A nanobody against a YbjN domain-containing protein

Target, a YbjN domain-containing protein from Eubacteriales: MASYLPDERVDPAAALLEALAYNGIPYRGEKDGVRFVFEDGSRRWETVCRYAPQTVMIYGVYPFPVADKGRALHQANQVNATLTRGGLFLSGERIVLRVSADLFDAYSAQESITRALEYSAGVMKHFWTQMEACAKQSGVFQH

Starting nanobody: QVQLQESGGGLVQAGGSLRLSCAASGNILITFRMGWYRQAPGKEREFVAAIAFNGGAEYADSVKGRFTISRDNAKNTVYLQMNSLKPEDTAVYYCASSRGRYWGQGTQVTVSS

Predicted structure:
Amino acid sequence: MASYLPDERVDPAAALLEALAYNGIPYRGEKDGVRFVFEDGSRRWETVCRYAPQTVMIYGVYPFPVADKGRALHQANQVNATLTRGGLFLSGERIVLRVSADLFDAYSAQESITRALEYSAGVMKHFWTQMEACAKQSGVFQH
Amino acid sequence: QVQLQESGGGLVQAGGSLRLSCAASGNILITFRMGWYRQAPGKEREFVAAIAFNGGAEYADSVKGRFTISRDNAKNTVYLQMNSLKPEDTAVYYCASSRGRYWGQGTQVTVSS
């Protein structure tokens, strides 16, 4: 179901910034969203948030280019079957996770965005090893 | 789903200290903001302290200067150091996500005079 536009709309840009500040997540502002690097130990990935009417879209980018697009798509499909929302897809040479937050009112918007951000980070972390197995080897000496 | 488990409660004399722990577990799990709430018998549950992912902390006025919240993101664990305890701190203490989406079962803290 596509979102509808009531007369008293949520401001997705304000809600996104409030959620990031509330959760202590530093970010860099962009024309139509924000960007930040999420860290989990030595694992680092970029997260890009974009906003649209009544929606925030959250893109987590696995930082390694894939070696074989067919294998990567197969692995992404297997993971997608286990997700409760969002999905992995191949964008150029990298696997990307898209999770959305539907914003129905100002009261719930920050929590909806927070839960979507948490899910994005959790999925990226949980499937990291499986996605990394699809990566091109780097730093390996080729005779 | 997320499961939260509190520990560290008990009986302590006024002026004493306790340290509560909250371990989070689950299949796909990160919680950015975690907190502690408490409920005394016959009263509504009230906010005690919260900590953001970057370590920024917020406290109820009644516990400022006496309680310290901290976290270990690698262990998915949040701590509440409670010093200078008073009988009015007696309650069941609950670990929760910042807005109460997930709750632990609670741990009893009893401060005797």
């Amino acid at each position: 179901m596509a979102s509808y536009l009531p007369d008293e709309r949520v401001d997705p840009a304000a809600a996104l910034l409030e959620a990031l500040a509330y959760n202590g997540i530093p970010y860099r502002g962009e024309k139509d969203g924000v960007r930040f690097v999420f860290e989990d130990g030595s694992r680092r990935w970029e997260t890009v948030c974009r906003y649209a009417p009544q929606t925030v879209m959250i893109y987590g980018v696995y930082p390694f280019p894939v070696a074989d697009k067919g294998r990567a798509l197969h692995q992404a499909n297997q993971v997608n079957a286990t997700l409760t929302r969002g999905g992995l897809f191949l964008s150029g040479e990298r696997i990307v996770l898209r999770v959305s937050a539907d914003l129905f009112d100002a009261y719930s918007a920050q929590e909806s965005i927070t839960r979507a951000l948490e899910y994005s980070a959790g999925v990226m972390k949980h499937f990291w090893t499986q996605m990394e197995a699809c990566a091109k080897q780097s730093g390996v000496f080729q005779h | 789903q997320v499961q939260l488990q509190e520990s560290g409660g008990g009986l302590v004399q006024a002026g004493g200290s306790l340290r509560l722990s909250c371990a989070a577990s689950g299949n796909i799990l990160i919680t950015f903001r975690m907190g502690w709430y408490r409920q005394a018998p016959g009263k509504e549950r009230e906010f005690v302290a919260a900590i953001a992912f970057n370590g920024g902390a917020e406290y109820a006025d009644s516990v400022k200067g006496r309680f310290t919240i901290s976290r270990d993101n690698a262990k998915n664990t949040v701590y509440l150091q409670m010093n200078s305890l008073k009988p009015e701190d007696t309650a069941v203490y609950y670990c929760a996500s910042s807005r109460g989406r997930y709750w632990g079962q609670g741990t009893q803290v009893t401060v005797s005079s």

The site lay mainly on two target helices, one carrying Y22 and N23, the other Q110 through H126, with loop residue I25 and strand residue F38 alongside. The nanobody's CDR1 supplied most of the hydrophobic contact, CDR2 lay near target N23, G24 and F38, and CDR3 reached target Q110 and R115. Numbering is sequential along each chain and follows no antibody scheme.

All structures and outcomes were computed rather than measured, each outcome expressing how a prediction rated the variant's interface. Every trial began from the best design so far, the incumbent.

Trial 1. I28->Y and F32->T changed two CDR1 residues. I28 had rested on target Y119, G122, V123 and H126, and F32 in a target pocket formed by N23, I25, F38, L117, E118 and A121. The pair was predicted to bind far worse. No reliable pose emerged, and the two effects could not be separated.

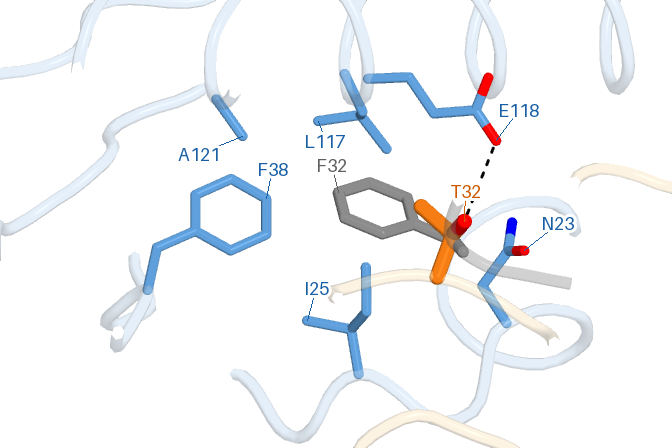
F32->T among target N23, I25, F38 and L117, with the old side chain gray, the new one orange and target residues blue. Each close-up shows one of several predicted models, with close polar atoms joined by dashes; the text follows the consensus of the predictions, so the two can differ.

Trial 2. F32->R replaced the pocket residue, while R101->Y removed a CDR3 arginine lying against the like-charged target R115. The calculation strongly disfavored the combination and left its placement uncertain. Burying a charge beside target F38 and L117 may have outweighed any relief of repulsion.

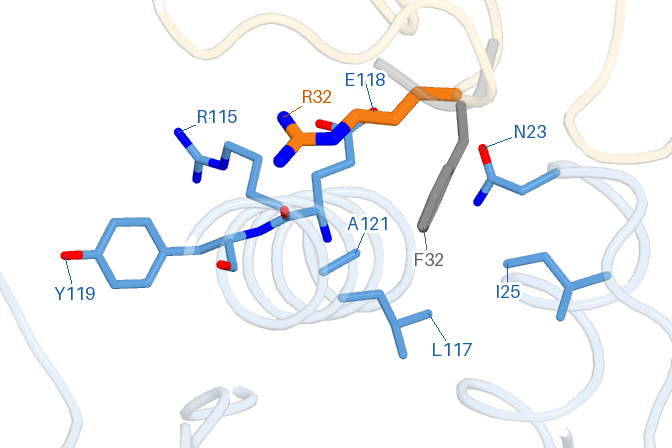
F32->R, overlaid on the earlier design's pose, with target N23, I25, L117 and E118.

Trial 3. F32->S alone exchanged the ring that met target F38 and L117 for a small polar group. It was predicted to be severely damaging. Although no dependable contacts could be assigned, this single replacement suggested that the pocket needed hydrophobic filling.

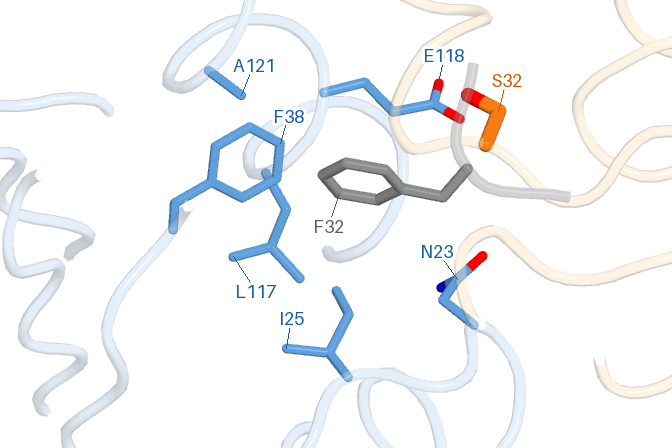
F32->S, overlaid on the earlier design's pose, with target I25, F38 and L117.

Trial 4. I30->K and S98->R added two positive charges. In CDR1, I30 had covered target A121, G122 and K125; in CDR3, S98 had only grazed target Y22. The replacements were expected to hurt greatly, and the binding mode was unresolved. Repulsion from target K125 or R115 may have contributed.

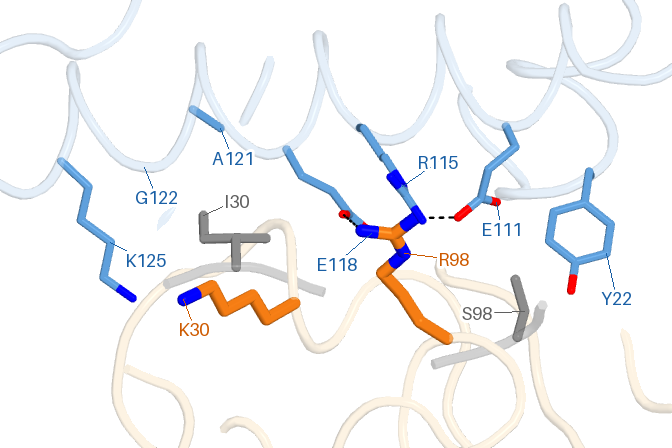
S98->R and I30->K with target Y22, R115, A121, G122 and K125.

Trial 5. N27->L and R33->S both altered CDR1. The backbone of N27 had hydrogen-bonded to target H126, while R33 had lain against target Y22, bonding to its backbone and side chain. Binding was predicted to be greatly impaired, with no trustworthy pose. Serine was probably too short to hold target Y22, though its effect was not isolated.

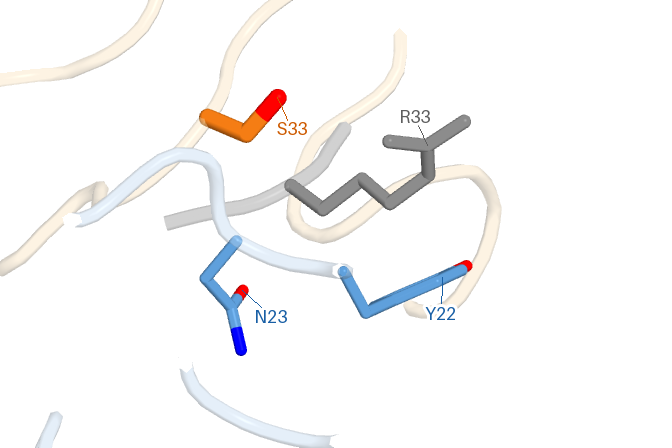
R33->S beside target Y22 and N23.

Trial 6. I30->S and F32->L shrank the side chains on target A121, G122 and K125 and in the pocket, respectively. The variant was predicted to bind worse, and its contacts remained uncertain. Since leucine preserved hydrophobic character, the loss of nonpolar surface at position 30 was a plausible cause.

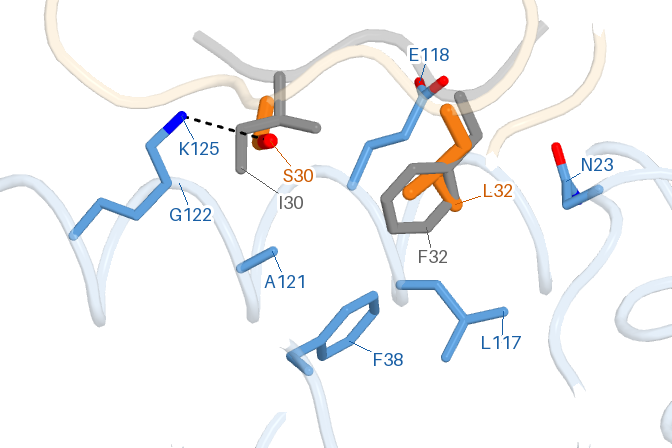
F32->L and I30->S with target F38, L117, A121, G122 and K125.

Trial 7. F32->S in the pocket was combined with A52->G in CDR2, where alanine had brushed target Y22, N23 and G24. This was expected to hurt badly, and the nanobody could not be placed reliably. The serine had sufficed for such a loss in trial 3, and glycine offered no evident rescue.

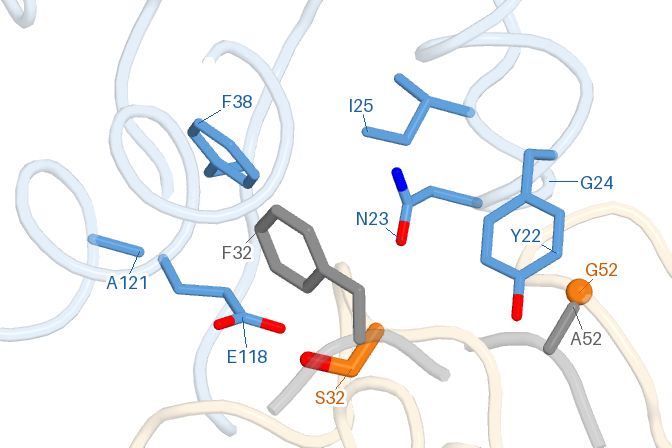
F32->S and A52->G with target Y22, N23, G24 and F38.

Trial 8. I28->F enlarged the residue on target Y119, G122, V123 and H126, while F32->L shortened the pocket residue. The calculation favored the pair, which became the incumbent. F28 kept the old contacts and also reached target L83 and F127. L32 lost target A121 but retained the rest of the pocket and a backbone hydrogen bond to target E118. Binder R33 and N54 gained hydrogen bonds to target N23 and G24, respectively. The ring's wider reach plausibly helped, but neither replacement was tested alone.

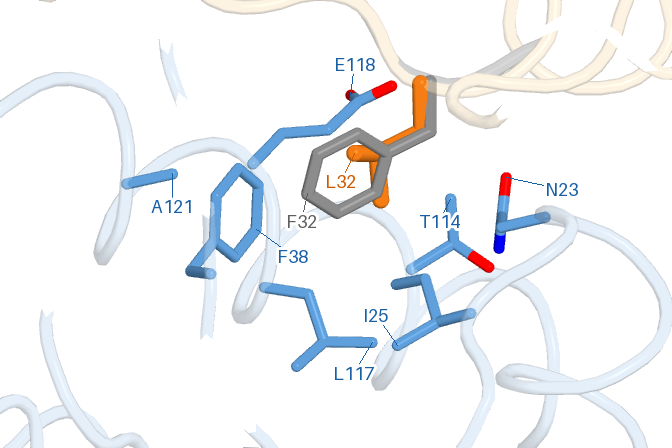
F32->L among target N23, I25, F38, L117 and E118.

Trial 9. L32->I moved a branch point in the pocket by target F38 and L117, and R33->S removed the arginine on target Y22. Much worse binding was predicted, without a credible pose. R33->S had now appeared in two large losses, casting suspicion on it and leaving the fit of isoleucine undecided.

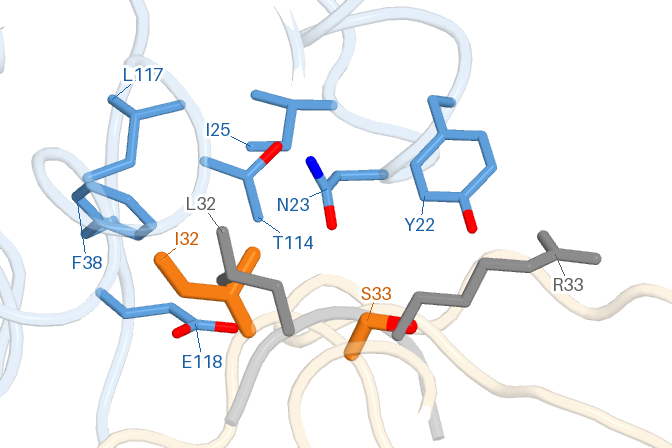
L32->I and R33->S with target Y22, N23, F38 and L117.

Trial 10. L32->N and the CDR2 replacement F53->E changed two side chains that both touched target F38. F53 had also shared a backbone hydrogen bond with target N23. The pair was predicted to be highly damaging. Its geometry was uncertain, but polar groups probably made poor partners for the target's ring.

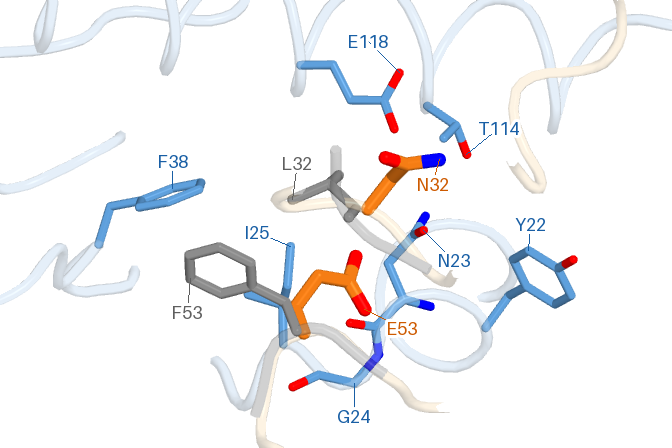
L32->N and F53->E, overlaid on the earlier design's pose, with target N23, G24, I25 and F38.

Trial 11. A52->T enlarged a residue in faint contact with target N23 and G24. R99->Y replaced a CDR3 arginine that touched target Y22 and hydrogen-bonded to target Q110. Together they were predicted to improve binding greatly, and both entered the incumbent. T52 sat against target N23 and G24, while Y99 kept the arginine's partners and added target E111. Binder R33 and F53 lost their backbone bonds to target N23, and binder N54 loosened from target G24. Fuller packing may have outweighed these losses, though the credit could not be divided.

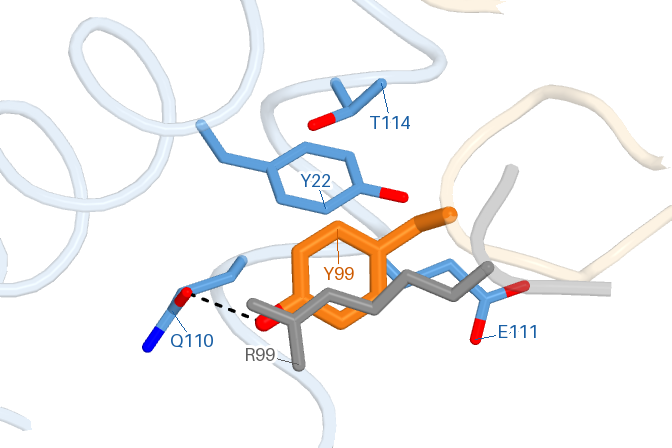
R99->Y with target Y22, Q110, E111 and T114.

Trial 12. L32->Q altered the residue held by target N23, F38, L117 and E118, and N54->F a CDR2 residue skimming target G24 and P26. The calculation heavily disfavored them and gave no dependable arrangement. An amide in the pocket was the likelier liability, consistent with the earlier polar replacements there.

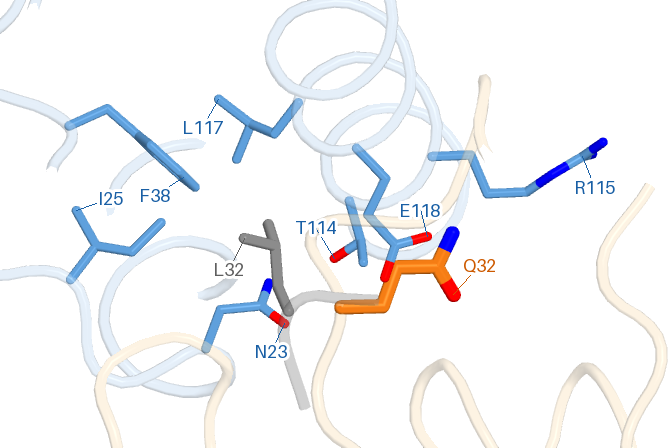
L32->Q, overlaid on the earlier design's pose, with target N23, F38, L117 and E118.

Trial 13. Y99->H changed the ring against target Y22, Q110 and E111, and Y102->F a CDR3 residue with no persistent target contact. The pair was predicted to be tolerated without clear gain, so the incumbent stayed. H99 kept those neighbors but hydrogen-bonded to target T114 instead of Q110, and F102 met target R115. Position 99 apparently accepted more than one kind of ring.

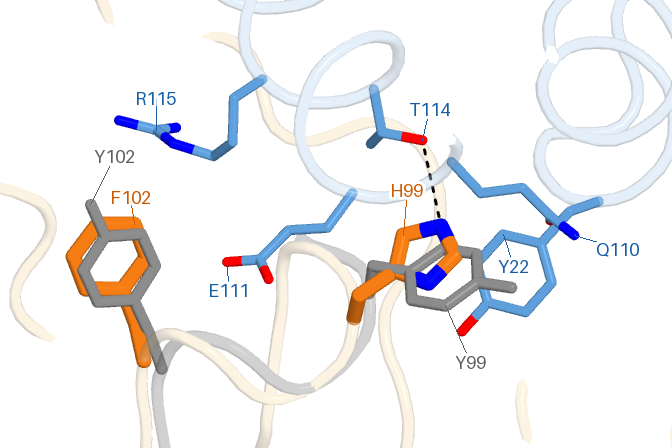
Y99->H and Y102->F with target Y22, Q110, T114 and R115.

Trial 14. L32->E made the pocket residue acidic, and R33->K replaced the arginine that lay on target Y22 and bonded to its backbone. They were predicted to impair binding severely, leaving no reliable pose. A buried carboxylate near target E118 was probably costly; lysine could not be judged separately.

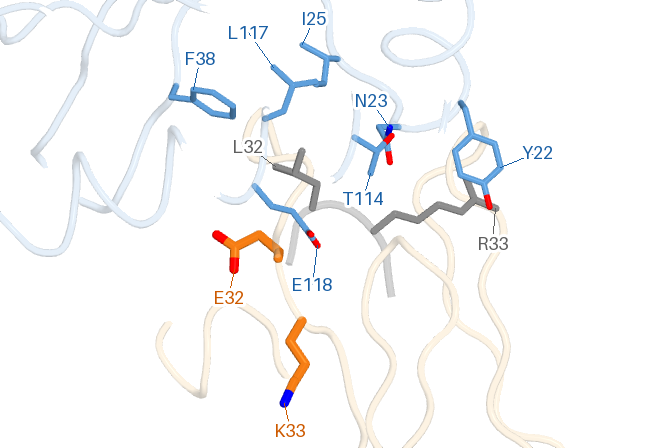
L32->E and R33->K with target Y22, F38, L117 and E118.

Trial 15. S98->P changed a serine that by then lightly touched target T114, R115 and E118. This single replacement was expected to help and was carried forward. P98 nestled against target Y22, T114 and E118. Its ring probably filled spare space and may also have stiffened CDR3.

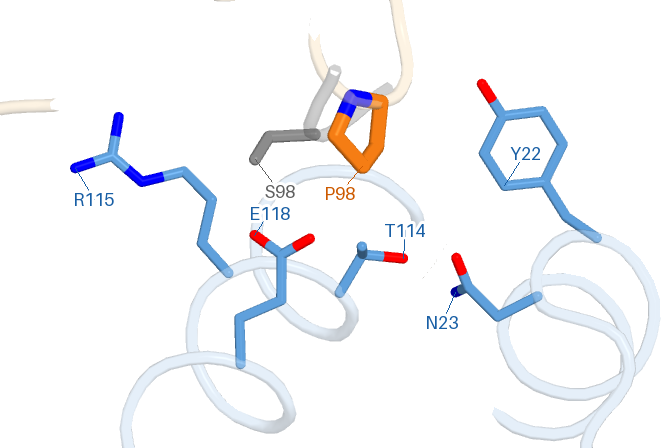
S98->P with target Y22, T114, R115 and E118.

Trial 16. F53->Y added a hydroxyl to the ring on target F38 and D40. Y99->F removed one from the ring on target Y22, Q110, E111 and T114. Predicted binding was essentially unchanged, and the incumbent was retained. Y53 gained a hydrogen bond to target D40, F99 lacked the one to target Q110, and both rings kept their packing. Either the hydroxyls mattered little or their effects cancelled.

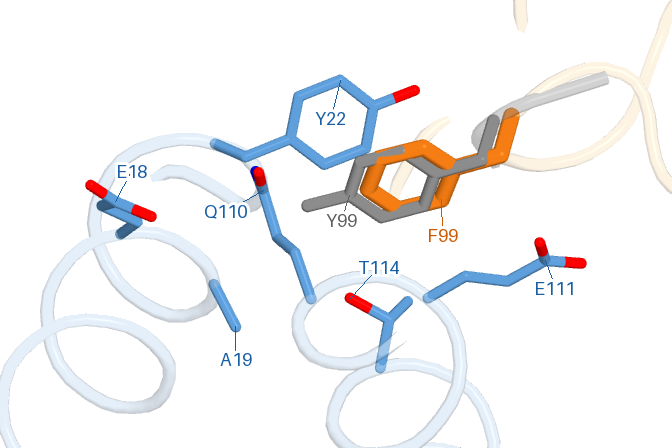
Y99->F with target Y22, Q110, E111 and T114.

The best design came from trial 15. It carried I28->F, F32->L, A52->T, S98->P and R99->Y, had a confidently modelled interface, and was predicted to bind far better than the start.

Final nanobody: QVQLQESGGGLVQAGGSLRLSCAASGNFLITLRMGWYRQAPGKEREFVAAITFNGGAEYADSVKGRFTISRDNAKNTVYLQMNSLKPEDTAVYYCASPYGRYWGQGTQVTVSS

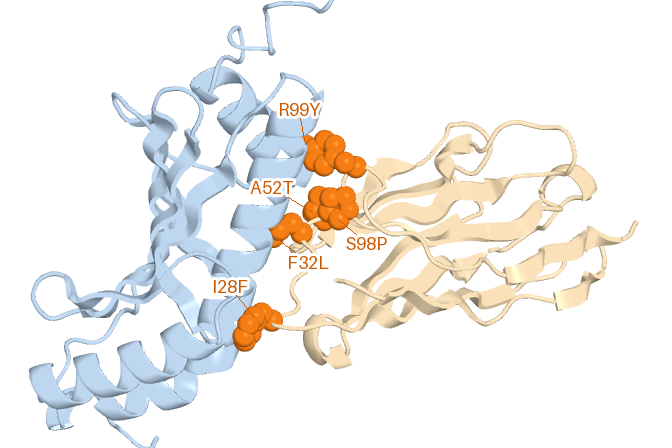
The final complex, with the target pale blue, the binder pale orange and side chains differing from the start as orange spheres.

For this target, the predictions favored a hydrophobic CDR1: phenylalanine at 28 reaching target L83 and F127, isoleucine at 30 over target A121 and G122, and leucine at 32 against target F38 and L117. Around target Y22 they favored R33, proline at 98 and an aromatic ring at 99, where the particular hydrogen bond seemed secondary. In CDR2, the favored design placed threonine at 52 against target N23 and an aromatic ring at 53 against target F38. Among the gains, only the proline's was isolated.

The clearest thing to avoid was a polar or charged residue at binder position 32, since every variant carrying one was strongly disfavored. Polar replacements at 30, glutamate at 53 and loss of R33 also accompanied worse predicted binding, though always alongside another change.